Interviewer: What surface of the target does the binder cover?

Designer: A patch of loops, strands and helix on an RNA pseudouridine synthase from Chlamydiota, mixing nonpolar and charged groups. All structures and binding effects here are computed, not measured.

Interviewer: The target sequence is: MLEVLYVDNHILLVNKPAGLATQPSPTSDESLESLCKEWVKEQYKKPGNVFLHAIHRLDKPVSGIVLFARTSKALSRLNESMREHEMQKVYIALVEGHLKDSEGRLEHYLVHGDHIAHLGTEKTAGAKRASLKYIVKERKGDCSLLEITLETGRYHQIRAQMAAIGHPVVGDTKYGSFKVYPNQGIALCHARFSFPHPISKEQHSYALANTF

The starting minibinder, our first template, is: DEDEDEDEDEDEDERAFKGGSRAAREARRALRFLRFVLSAMRAGLGEIFERLLARLPEYLRRLFERMPPEEKEKLLEKVLERFDNERIREVARQ

Co-folded model of the target and the binder:
Amino acid sequence: MLEVLYVDNHILLVNKPAGLATQPSPTSDESLESLCKEWVKEQYKKPGNVFLHAIHRLDKPVSGIVLFARTSKALSRLNESMREHEMQKVYIALVEGHLKDSEGRLEHYLVHGDHIAHLGTEKTAGAKRASLKYIVKERKGDCSLLEITLETGRYHQIRAQMAAIGHPVVGDTKYGSFKVYPNQGIALCHARFSFPHPISKEQHSYALANTF
Amino acid sequence: DEDEDEDEDEDEDERAFKGGSRAAREARRALRFLRFVLSAMRAGLGEIFERLLARLPEYLRRLFERMPPEEKEKLLEKVLERFDNERIREVARQ
């Protein structure tokens, strides 16, 4: 049910399945956060409320590693590490078509729209620079398997940028994919995550097995 | 500089899942995608716009191509918001 990757007194790392929101929303109380709170409560026999806050979120159809803070101290330190760019996030994506180059950098300007990103330029009101690097790992039929390293973290960034270059993420029909992916998910996974532990300061690195 | 807070759940509402939910969900996603396509046009990103236009469902692409240029974004959004997707598909087939 819940796949726990690591737990100690300060943090909890889990593998989020596709189709599950990271946090509760106006339309649904079910979320990864709610499941994780129940897991901690049962695992440690806690009688009251459980402190648990996600450090970052994945879109509902996206799968992969999510990090939670179990204490306010850990939360504060992990948020600082994020602001100081001390965390590394690597995604694996299956995208439609075959990219021209085996590696590259994408730069676009994105506006946070209503349930979908909007493209713009540096002059567009509300637009923020969105930048990522990719490496083509493998061709899989009429698709490509990519390794993507984020340089910025904008709303729907990978989904919007890949669609903009004509290679939408498989299953991402909101961004023009012609293909369907199981469980209302898309073929996009936060597969590798590296960060300093909030207390010991030791570097933690986690990698999920190959996906897609 | 991290800005990943999101409210994706509304596009995948359980009420859209039941009955004719698949068709309705696909239509809402197509309308959202149309907004993304139109944003490329508004930004003057011609190559991106043409590439994205080719990925619109055929009924939306036909409807869009028949509209006057100055009215495309405005009228198309109004039509798609007010008409059910079956009626829109019928218009596009003509």

How do they meet?

Designer: Binder helix 2 sets F36 against target I116, L119, A160, A163 and Y175. Helix 3 reaches target A164 and E96 through R51 and R55. An acidic tail lies near target R57, H115 and Y155.

Interviewer: Choose a label for K to A at position 18: beneficial, detrimental or neutral.

Designer: Neutral, as predicted. Neither side chain makes lasting target contact from this loop, and the template stays.

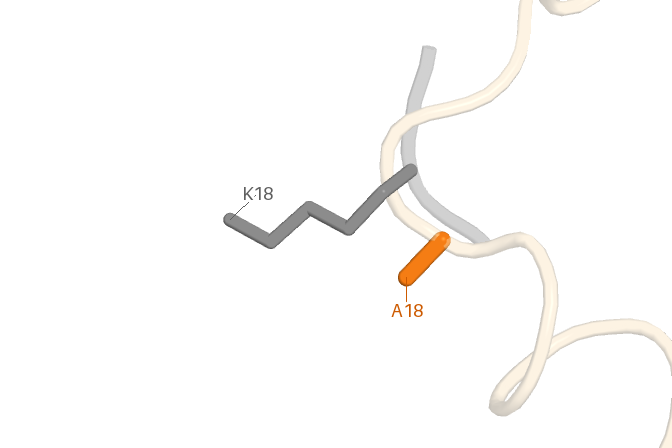
K to A at position 18, with no target residue near enough to draw; close-ups show old side chains gray, new ones orange and target residues blue. Dashes in these pictures mark polar contacts in a single prediction; some don't hold up in repeat predictions, and the text doesn't count them.

Interviewer: Would M to R at position 41 leave binding unaffected?

Designer: No, predicted binding rises, making this the template. Neither residue touches the target steadily from helix 2, so the effect seems indirect. The pose shifts: binder E6 gains a hydrogen bond to target H156 and binder R29 meets target K174, while some helix contacts lapse.

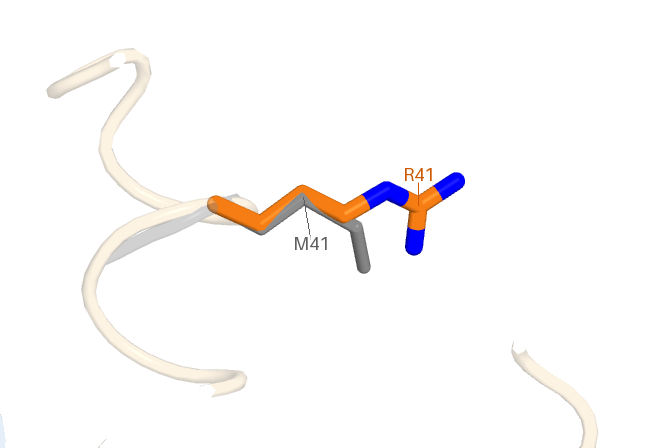
M to R at position 41, with no target residue nearby.

Interviewer: Is binding worse or better with E to Q at position 6?

Designer: Most likely neither, by the prediction. The tail glutamate bonds to target H156 and forms salt bridges with R159 and K174. Uncharged glutamine merely grazes target S25, so those links appear dispensable.

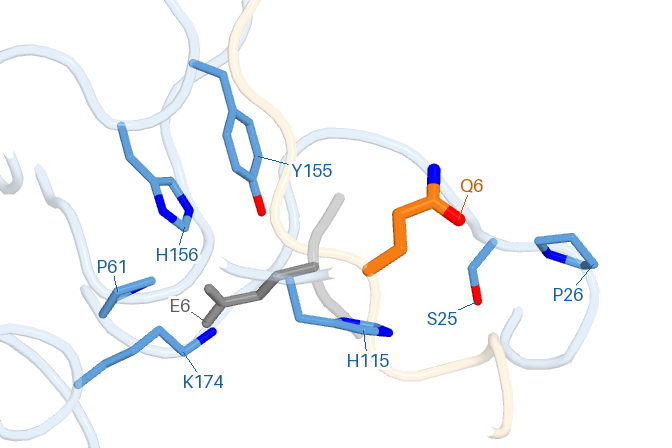
E to Q at position 6, with target residues including S25, H156 and K174.

Interviewer: Do E to D at position 8, A to V at 40 and A to Y at 43 together outperform the template?

Designer: No, they are predicted to do far worse. In the tail, D8 trades a faint touch on target S25 for others on H115 and Y155. In helix 2, V40 brushes target L119 and A164, and Y43 covers L119 through T121 where alanine met only G120. The pose shifts, perhaps from crowding, but no swap is isolated.

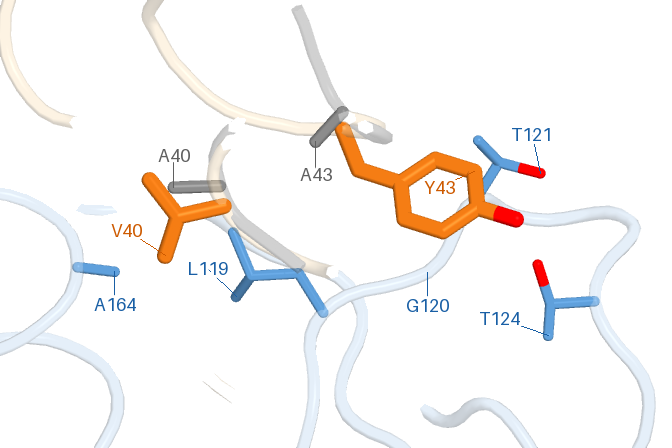
A to Y at position 43 and A to V at 40, with target L119, G120, T121 and A164.

Interviewer: How would you label L to Y at position 45?

Designer: Neutral, computationally. This loop leucine skims target L119 through T121. Tyrosine rests against L119 and G120 and hydrogen-bonds to the G120 backbone, but the pose shifts and tail contacts are exchanged, for no net gain.

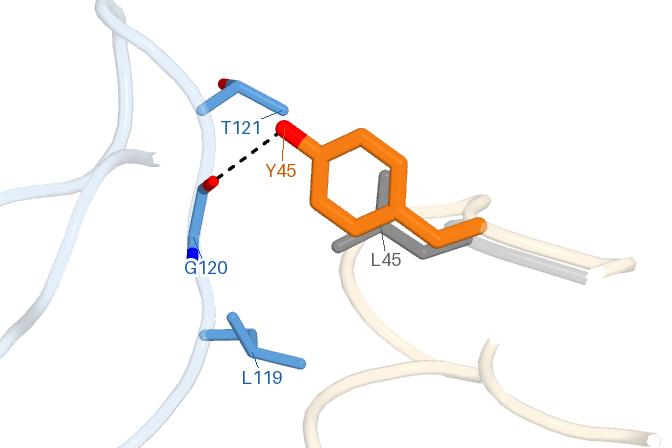
L to Y at position 45, with target L119, G120 and T121.

Interviewer: Is binding indifferent to A to E at position 43?

Designer: No, modelled binding drops. Glutamate keeps alanine's contact with target G120 and adds a hydrogen bond to T124, yet the pose moves and binder R29 leaves target K174. Taken with the tyrosine variant, this suggests a small residue suits the spot.

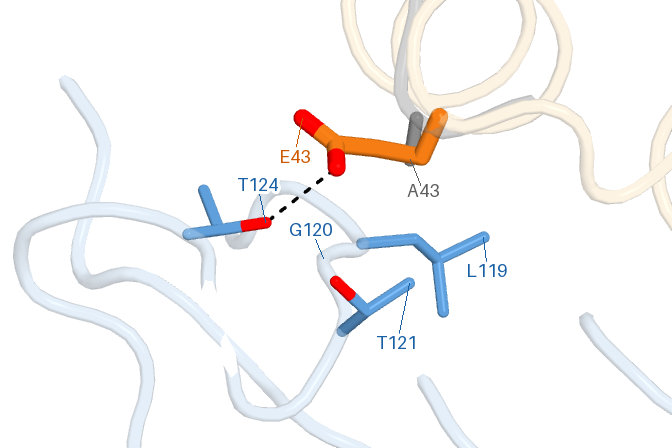
A to E at position 43, with target L119, G120, T121 and T124.

Interviewer: Worse or better with D to T at position 9, S to V at 39 and A to G at 40?

Designer: Far worse, the prediction says, and the binder cannot be placed reliably. In the template, tail residue D9 makes a backbone hydrogen bond with target H115, while binder S39 bonds to the target L119 backbone and A40 grazes L119. Valine lacks serine's hydroxyl and glycine may loosen helix 2, though the blame can't be divided.

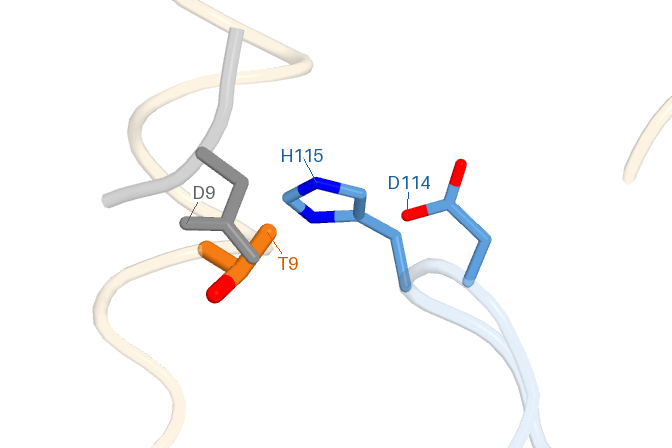
D to T at position 9, overlaid on the template's pose, with target D114 and H115.

Interviewer: Does E to T at position 58 beat the template?

Designer: No, it underperforms in the model. From helix 3, glutamate lies against target F178. Shorter threonine loses that contact and the pose shifts, so reach may matter here.

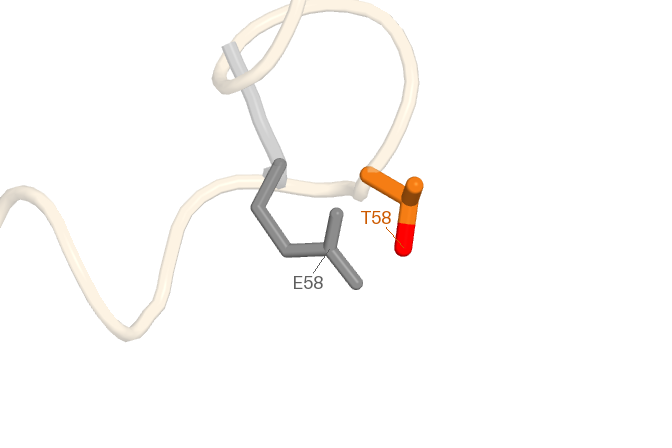
E to T at position 58, with no target residue close enough to show.

Interviewer: What label fits E to L at position 10, A to G at 24 and P to I at 57?

Designer: Beneficial, as computed, and all three enter the template. None of these positions holds the target before or after. The pose adjusts, with binder R29 bonding to target T173 and binder R35 to the target D114 backbone. Removing proline might steady helix 3, but the contacts don't identify a cause.

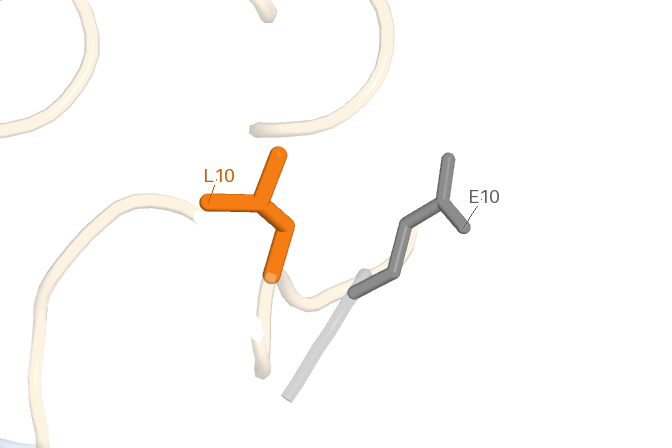
E to L at position 10, with no target residue in range.

Interviewer: Would R to W at position 35, L to G at 45 and L to Y at 52 leave binding unchanged?

Designer: No, expected binding falls sharply and the pose is different. W35 loses arginine's bond to target D114 and only brushes H118. G45 gives up leucine's light contacts. In helix 3, Y52 meets target G166, whereas leucine skimmed L119, A163 and A164. Any of these could contribute.

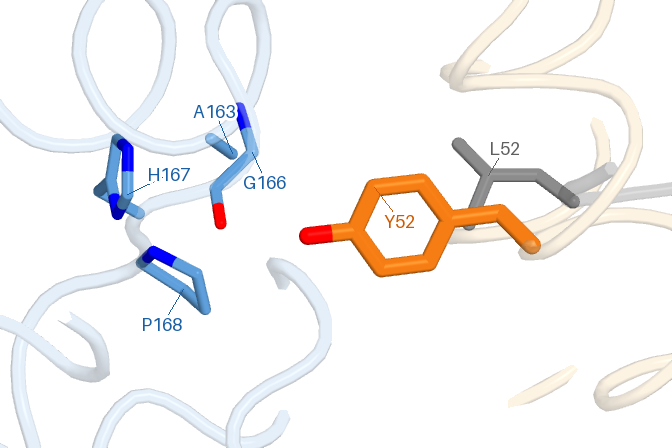
L to Y at position 52, with target A163, G166, H167 and P168.

Interviewer: Which way does binding go with D to L at position 5?

Designer: Most likely neither way, in the model. The tail loses a salt bridge with target K174, and leucine just grazes target S25 and H115, so the bridge seems to add little.

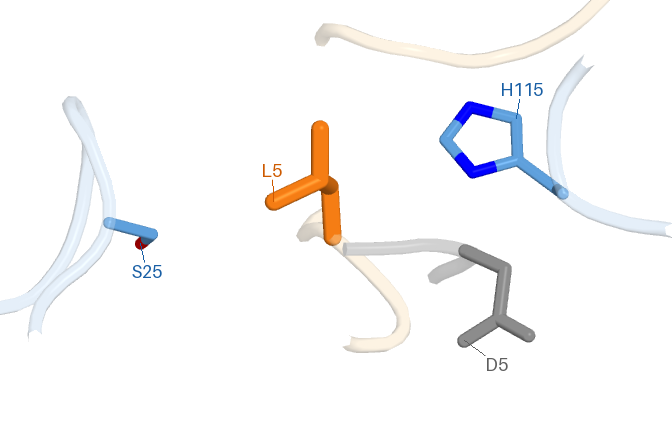
D to L at position 5, with target S25 and H115.

Interviewer: Does D to E at position 5 outperform the template?

Designer: No, they are predicted to perform alike. Glutamate keeps the charge but also loses the bridge, lightly touching target H115.

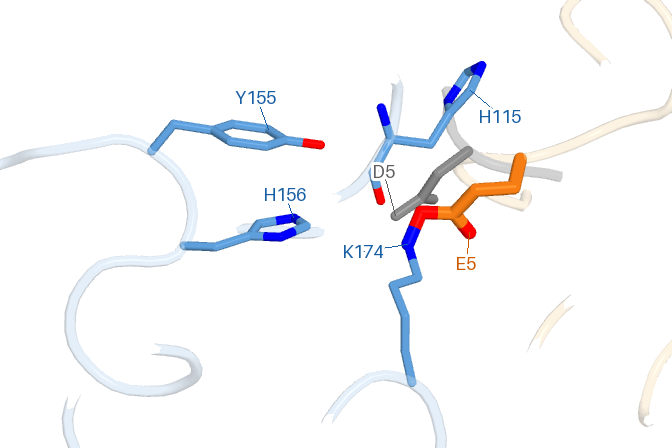
D to E at position 5, with target H115, Y155, H156 and K174.

Interviewer: And your label for R to K at position 42?

Designer: Neutral, by prediction. This helix 2 arginine only skims target H118, so lysine has little to lose by dropping the contact.

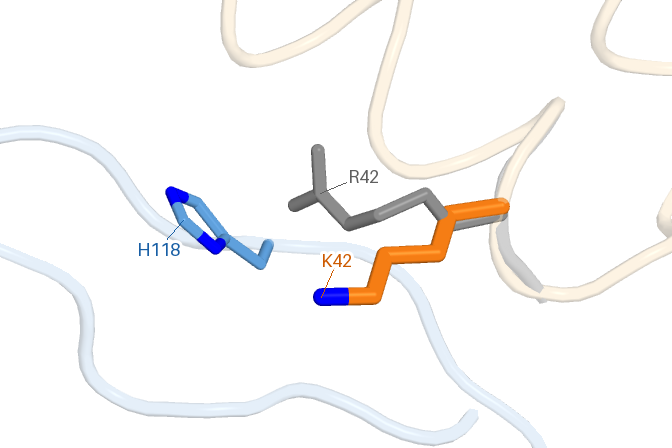
R to K at position 42, with target H118.

Interviewer: Is binding unaffected by D to T at position 3, F to T at 36 and R to F at 51?

Designer: No, predicted binding drops steeply, with no dependable placement. Tail residue D3 only grazes target K60 and P61. But binder F36 fills the largely nonpolar patch of target L119, A160, A163 and Y175, and binder R51 bonds to the target A164 backbone. Threonine is small for that patch and phenylalanine's ring cannot donate that bond, so I suspect those swaps, though neither is isolated.

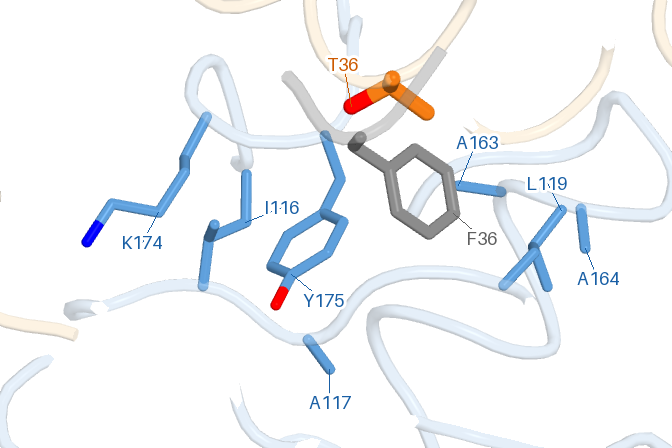
F to T at position 36, with target residues including L119, A163 and Y175.

Interviewer: Worse or better with D to L at position 5, F to H at 33 and Y to S at 59?

Designer: Most likely neither, as modelled. L5 again loses the salt bridge. In helix 2, histidine's ring keeps phenylalanine's contacts with target K174 through G176. In helix 3, serine loses tyrosine's bond to the target T173 backbone and only brushes G176 and F178. The contacts don't explain why that is tolerated.

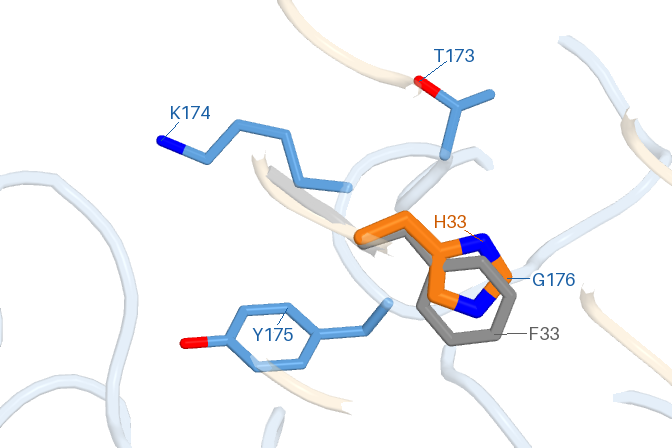
F to H at position 33, with target T173, K174, Y175 and G176.

Interviewer: Which design comes out best?

Designer: The template carrying R41 from step 2 and L10, G24 and I57 from step 9, predicted to bind far better than the start: DEDEDEDEDLDEDERAFKGGSRAGREARRALRFLRFVLSARRAGLGEIFERLLARLIEYLRRLFERMPPEEKEKLLEKVLERFDNERIREVARQ

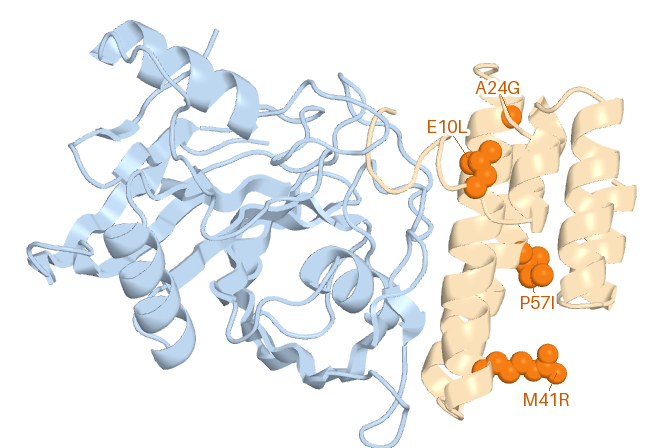
The final complex, target pale blue and binder pale orange, with changed side chains as orange spheres.

Interviewer: So what does this target want?

Designer: The predictions favor keeping the interface of helices 2 and 3: a large nonpolar ring at binder position 36 against target L119 and Y175, and hydrogen-bond donors R35, S39 and R51 facing the target backbone, though these were only changed in groups. Binder R55, never varied, pairs with target E96. They also favor a small side chain at 43 beside target G120, and glutamate's reach at 58 toward target F178. Binder positions 5, 6, 42 and 45 tolerate the single swaps tried, and the gains come from positions without steady target contact. The predictions argue against bulk at 43, and against stripping several helix contacts at once.